The target is a BPL/LPL catalytic domain-containing protein from Hyphomicrobiales.

Target sequence: MPVNVPRPDDLRREPVLPPGFSLVTLREAGDAFAHAQAIAAEAGAATLVWVRRFDIVEFAVVLEPDAVLGEARLAHYLAMNALADALAVHCPPERPVLFRWPDALIYDHGLIGGGRLAWPQDCGEGDVPDWLVFGAMLRATTMAPFALGQTGVGMAEEGFEEVDAVDLIESFARHLMLGVTHWQSDGPKAVARRWLDRLDKVVGIRHGIEANGDLIATSQSGAERRSLVDALGRADWLDRDSGGPKL

Starting minibinder: HESLAEFLKRIKPKVEGLYGELQKKFIKLLLTSPNKKIRILSKFITLMINRMMEIAATEGFTEEDRIEFEAIEKYVNLAKASVEQIQEALAA

This is the structural model for those sequences.
């Protein structure tokens, strides 16, 4: 299959975001999640920070919640839905985008990316946080030489070779706006239920998401609760040494 | 410790020579290789080299320019090694 030879103009392409969004672009060595947190209080809601890097689609968005932190953290599921929807636009029907709770995106049985959530360190569970930051990474391609045991996948290898970071970020922003509308009309529980529709489920286990975002897994042996805060803190999909999704 | 001026003097011949030739090689692989992964990697290498050339030509070269150039150079080396691994496996 012929592919287009990259041109210099490809390096200048930027996402055109919906009204109300602001774009901040960082260079290859930047960190979208950290930068968005540093500016969140001053820059405000709908600020999207994008790192121009080749191997990973990396961005973060500032959110301004109107609920106490315990409920506001359900915006994690809102943003994960938008991320999955943005990628799913390009998927054939037989190959859906799935979630691994709470923060990983799975495509064709491989880890393709994930999400992160941050809030002000001094915000209590009963306080309305001044901001939230959602960060996202999707692996554009696997550049390093193959090593035995790798299970991570890249967009280009999985059939998304014509989809670039700008396309995904524009789609993410549109889906996020739609998700905010659904949150406003149907509430955060409806958003979390929609997230569960993509969960990579295990036979014999029923899953629910509590009002505070925790996972309840029910089986024949009983029910177990998993903390959203603890799981987000672990970020099991993230290789902290490489600064990208695990391979 | 290498100054920004010393850095530019060192990398400009690499950009015009080594990376210019690597880009030609990878454009050819992109257009002609029957292996999908080699074509994918060749596309990314071409993009990364385009950016390195753009940075090297920047007026008023800064420390931020150096940092980005070196980061991209590392990725070019990784992707090149991956192509070589695949080519070696196919030749066996």
């Amino acid at each position: 299959m012929p592919v287009n030879v990259p041109r210099p103009d490809d390096l200048r392409r930027e996402p055109v975001l919906p009204p109300g969004f602001s774009l901040v672009t960082l260079r290859e060595a930047g960190d979208a999640f950290a930068h968005a947190q540093a500016i969140a209080a001053e820059a405000g809601a709908a600020t999207l920070v994008w790192v121009r890097r080749f191997d990973i689609v990396e961005f973060a968005v500032v959110l301004e919640p109107d609920a106490v932190l315990g409920e506001a953290r359900l915006a994690h599921y809102l943003a994960m839905n938008a991320l999955a929807d943005a990628l799913a636009v390009h998927c054939p029907p037989e190959r859906p985008v799935l979630f691994r709770w709470p923060d990983a995106l799975i495509y064709d049985h491989g880890l393709i990316g994930g999400g992160r959530l941050a809030w002000p360190q001094d915000c209590g569970e009963g306080d309305v946080p001044d901001w939230l930051v959602f960060g996202a990474m999707l692996r554009a391609t696997t550049m390093a030489p193959f090593a035995l045991g790798q299970t991570g996948v890249g967009m280009a290898e999985e059939g998304f070779e014509e989809v670039d970071a700008v396309d995904l970020i524009e789609s993410f922003a549109r889906h996020l706006m739609l998700g905010v509308t659904h949150w406003q009309s149907d509430g955060p529980k409806a958003v979390a239920r929609r997230w569960l529709d993509r969960l990579d489920k295990v036979v014999g286990i029923r899953h629910g998401i509590e009002a505070n975002g925790d996972l309840i897994a029910t089986s024949q042996s009983g029910a177990e609760r998993r903390s959203l805060v603890d799981a987000l803190g672990r970020a099991d999909w993230l290789d902290r040494d490489s600064g990208g999704p695990k391979l | 410790h290498e100054s920004l001026a010393e850095f530019l003097k060192r990398i400009k011949p690499k950009v015009e020579g080594l990376y210019g030739e690597l880009q030609k090689k990878f454009i050819k692989l992109l257009l002609t290789s029957p292996n999908k992964k080699i074509r994918i990697l060749s596309k990314f290498i071409t993009l990364m080299i385009n950016r390195m050339m753009e940075i090297a030509a920047t007026e008023g070269f800064t420390e931020e320019d150096r940092i980005e150039f070196e980061a991209i150079e590392k990725y070019v080396n990784l992707a090149k090694a991956s192509v070589e691994q695949i080519q070696e496996a196919l030749a066996a």

All structures and effects of substitutions described here come from computation, and none has been measured.

## Step 1: N50→F

The binder is altered by N50→F, and its predicted grip on the target stays about as it was. In helix 2, the asparagine only grazes the target's P6, R7, P8 and L11, whereas phenylalanine rests against the first three. Aromatic rings often pair well with proline, but the added contact brings no clear benefit. The starting design remains the incumbent, the best so far.

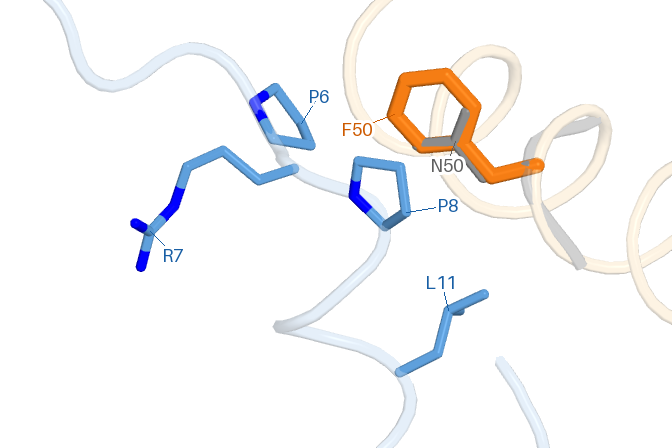
N50→F beside the target's P6, R7, P8 and L11, with the old side chain gray, the new one orange and target residues blue. The close-ups each come from a single predicted structure, whose polar contacts are dashed; the text follows the consensus of the predictions, so the two can differ.

## Step 2: D65→A

The takeaway for D65→A is that predicted binding deteriorates sharply. D65, in helix 3, forms a salt bridge with the target's R27. Alanine cannot, and the variant has no reliable placement on the target, suggesting that this charge pair helps anchor the binder.

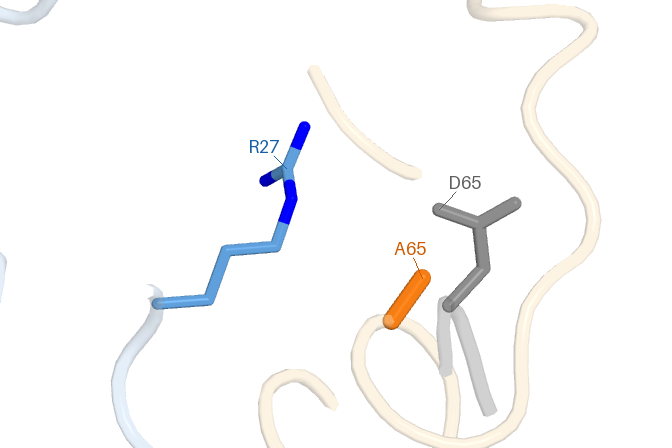
D65→A near the target's R27.

## Step 3: K43→P

The K43→P change seems to hurt modelled binding. The helix 2 lysine lies against the target's P6 and donates a hydrogen bond to the backbone of E161. Proline touches V5 instead, and the binder's L31, F44 and T46 each lose a contact. Lacking a backbone amide hydrogen, proline probably disturbs the helix itself.

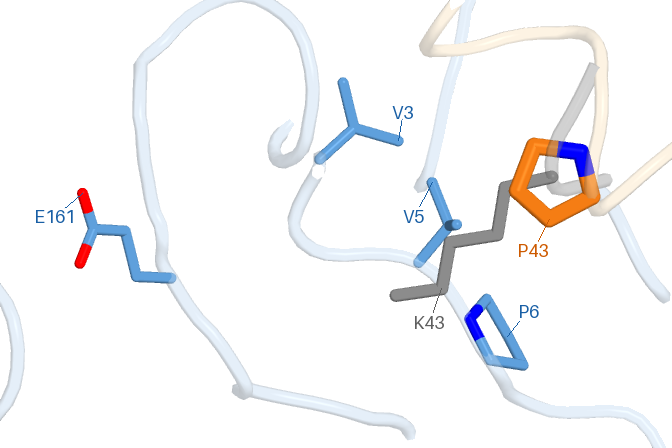
K43→P with the target's V3, V5, P6 and E161.

## Step 4: L41→I

With L41→I, the predicted grip loosens greatly. Both side chains reach from helix 2 to the target's M143. Although new contacts appear elsewhere, the binder loses hydrogen bonds from K37 to the target's T142 backbone, Y75 to R53, and Q85 to the F146 backbone. Isoleucine branches closer to the main chain than leucine, so its shape may unsettle the surrounding fit.

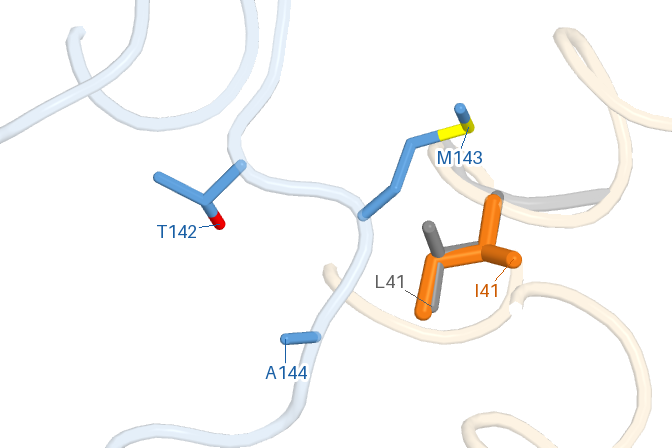
L41→I beside the target's T142, M143 and A144.

## Step 5: K36→L

For K36→L, computed binding deteriorates badly. This helix 2 lysine only brushes the target's A156, E157, G159 and E161, and leucine makes no lasting contact. The binder's Q85 also loses its hydrogen bond to the target's F146. A positive charge near two glutamates may be useful even at a distance, though the contacts hardly explain so large a drop.

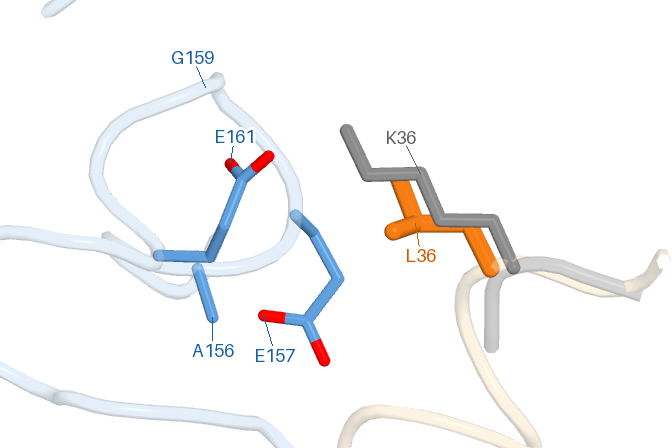
K36→L near the target's A156, E157, G159 and E161.

## Step 6: E64→K

The E64→K change is predicted to hurt severely. E64, in helix 3, makes only glancing contact with the target's R27, yet with lysine there the binder cannot be placed with confidence. The reversal probably turns attraction to the arginine into repulsion.

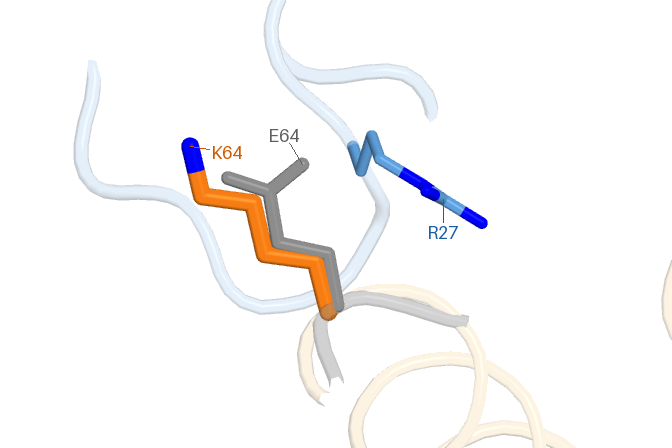
E64→K near the target's R27, with the variant laid onto the earlier design's pose.

## Step 7: L41→H

Substituting L41→H leaves the expected grip much looser. Histidine keeps the contact with the target's M143 and adds a hydrogen bond to the T142 backbone. However, the binder's K37 loses its own bond to that backbone, along with its salt bridge to the target's E157. Both replacements of L41 disturb K37, suggesting that leucine's shape lets this neighbor sit well.

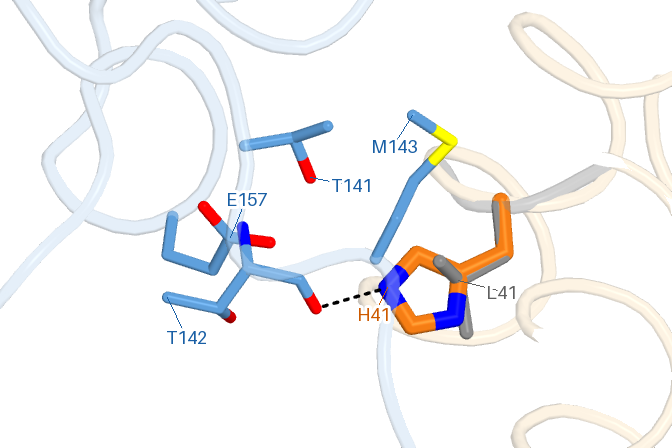
L41→H among the target's T141, T142, M143 and E157.

## Step 8: Y75→K

The result of Y75→K is that predicted binding improves. The helix 3 tyrosine hydrogen-bonds to the target's R53 and leans on D55 and M143. Lysine keeps the latter two contacts and forms salt bridges with the target's E28 and D55. These apparently outweigh the nearby positive charge of R53 and the loss of the binder's K43 hydrogen bond to E161. The variant becomes the incumbent.

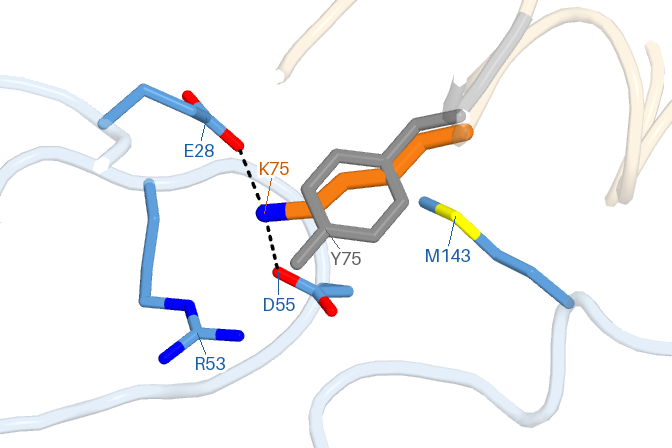
Y75→K among the target's E28, R53, D55 and M143.

## Step 9: E68→V

The E68→V change seems to do little to modelled binding. The helix 3 glutamate forms a salt bridge with the target's R27 but also sits near the like-charged E28. Valine touches both without attraction or repulsion between charges, so the effects may cancel. The binder's K75 loses its bridge to E28, while L30, L31 and K43 gain contacts with the target's V5 or P6. The incumbent stands.

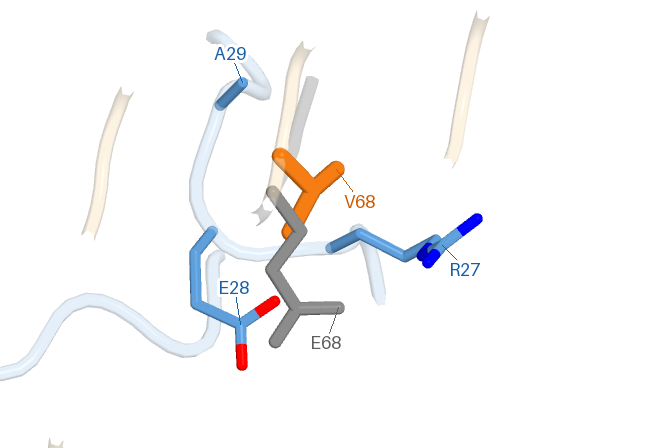
E68→V beside the target's R27, E28 and A29.

## Step 10: K36→R

When the binder takes K36→R, its predicted grip weakens greatly. Where lysine makes little contact, arginine hydrogen-bonds to the target's A156 and E157 backbones and forms a salt bridge with E161. But the binder shifts, and its K37, I40 and A71 each lose a contact. Since both leucine and arginine fare poorly, charge alone cannot explain the preference for lysine, which may supply it without displacing the helix.

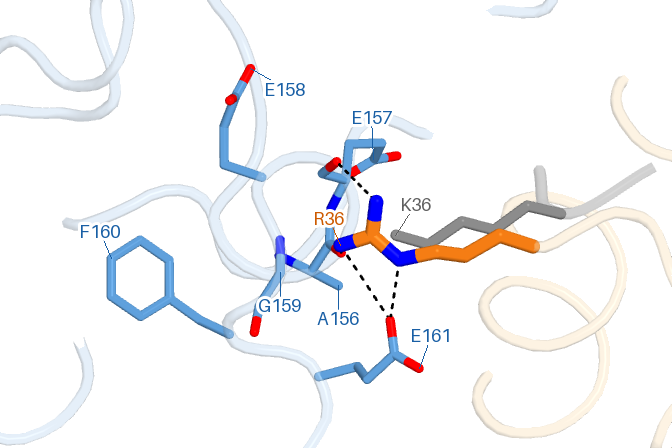
K36→R along the target's loop and helix residues A156 to E161.

## Step 11: A79→D

With A79→D, expected binding falls steeply. The small helix 3 alanine lightly touches the target's M143, and the aspartate variant has no dependable bound arrangement. A carboxylate is costly to remove from water, and a methionine neighbor would offer little compensation.

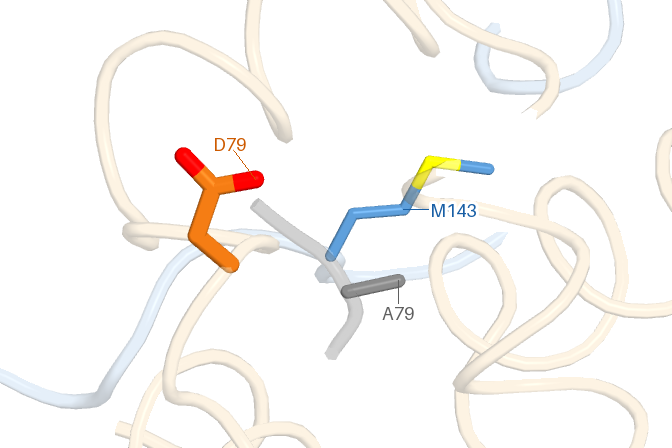
A79→D near the target's M143, with the variant laid onto the earlier design's pose.

## Step 12: T62→D

The T62→D change is predicted to help. In the loop before helix 3, both threonine and aspartate merely skim the target's R27. The only contact gained is the restored hydrogen bond from the binder's K43 to the target's E161 backbone. Extra negative charge near R27 may contribute, as may aspartate's ability to cap the start of a helix, but the contacts do not settle the cause. This variant, which retains K75, becomes the incumbent.

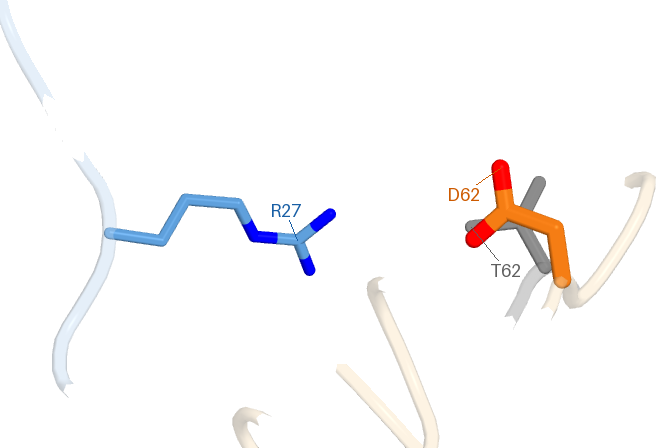
T62→D near the target's R27.

## Step 13: S82→A

The substitution S82→A loosens the computed grip. Serine and alanine both meet the target's P145 from helix 3, but the binder's A81 loses its contact with P145, and K75 no longer rests against the target's E28. The hydroxyl may help seat the helix, although its hydrogen bond to the target's M143 backbone, present in the starting design, is already absent in the incumbent.

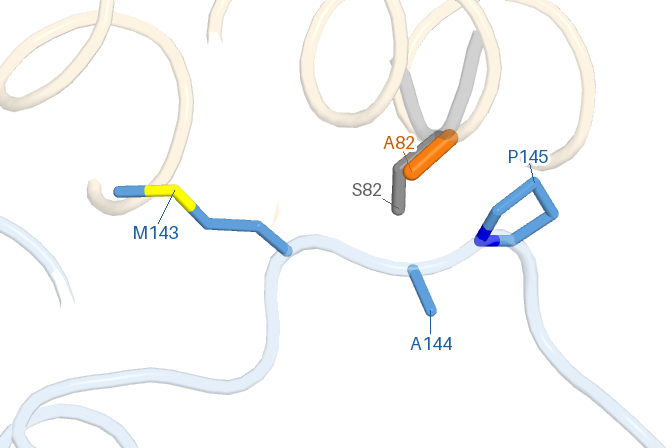
S82→A beside the target's M143, A144 and P145.

## Step 14: I67→Y

The outcome for I67→Y is weaker predicted binding. The helix 3 isoleucine just reaches the target's A29, while tyrosine finds no stable partner, and the binder's A71 loses touch with the target's E28. The larger ring adds no interface, but these small changes leave the decline largely unexplained.

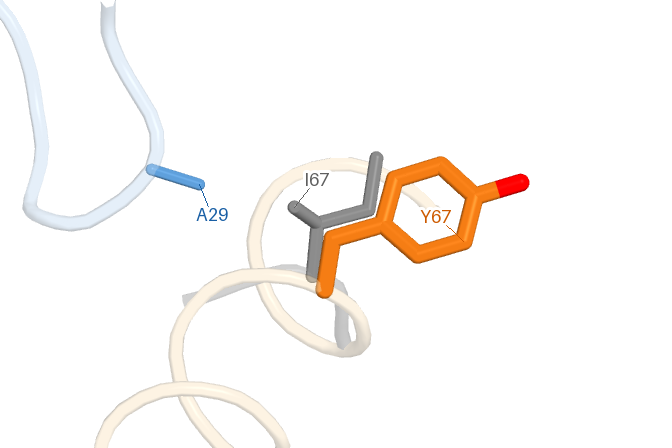
I67→Y near the target's A29.

## Step 15: R51→H

The R51→H change seems to hurt modelled binding greatly. From helix 2, arginine lies against the target's L11 and F54, despite the like charge of R27 nearby. The shorter histidine scarcely reaches either, and the binder's E64 and E68 lose their salt bridges to R27. Arginine may provide both a long nonpolar stem and a charge that organizes these acidic neighbors.

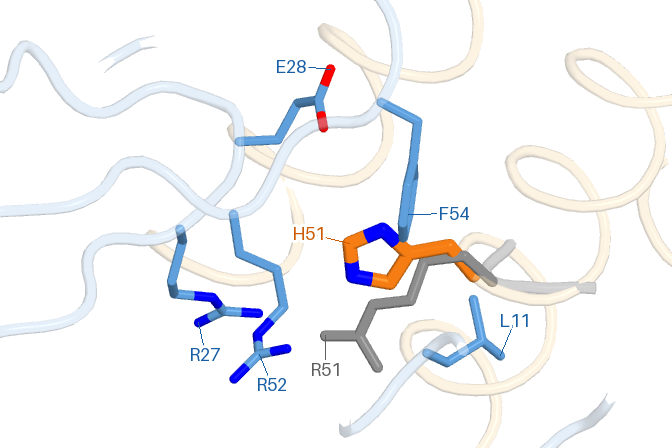
R51→H with the target's L11, R27, E28, R52 and F54.

## What the target wants

The best design carries Y75→K and T62→D. It is predicted to bind far better than the starting design, and its interface is modelled with confidence.

Final minibinder: HESLAEFLKRIKPKVEGLYGELQKKFIKLLLTSPNKKIRILSKFITLMINRMMEIAATEGFDEEDRIEFEAIEKKVNLAKASVEQIQEALAA

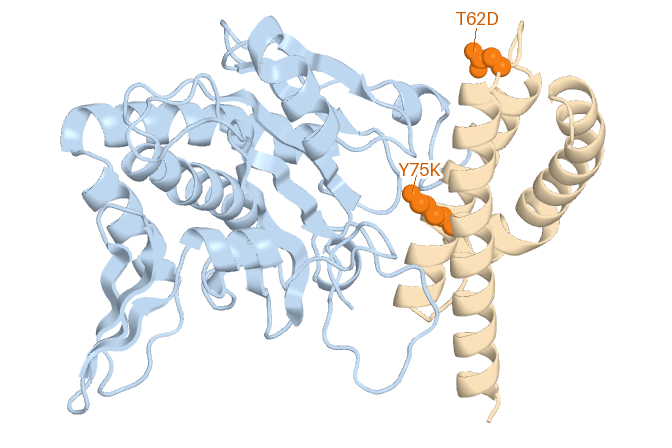
The final complex, with the target pale blue, the binder pale orange and the side chains that differ from the start as orange spheres.

The predictions favor a nonpolar center bordered by matched charges. The binder's F44, L47, M48 and I72 gather around the target's F54, with F44 and M48 also covering M143. Its L30 and L31 meet the target's V5, K37 pairs with E157, and Q85 bonds to the F146 backbone. These roles rest on the modelled structure, since none of these positions is varied.

Among the tested binder positions, the predictions favor acidic residues at 62, 64 and 65 near the target's R27, and lysine at 75 between the target's E28 and D55. They also favor keeping K36, L41, K43, R51, I67, A79 and S82, while 50 tolerates phenylalanine and 68 tolerates valine. They weigh against proline at 43, lysine at 64, aspartate beside the target's M143, and substitutions whose new bonds come at the expense of their neighbors' contacts.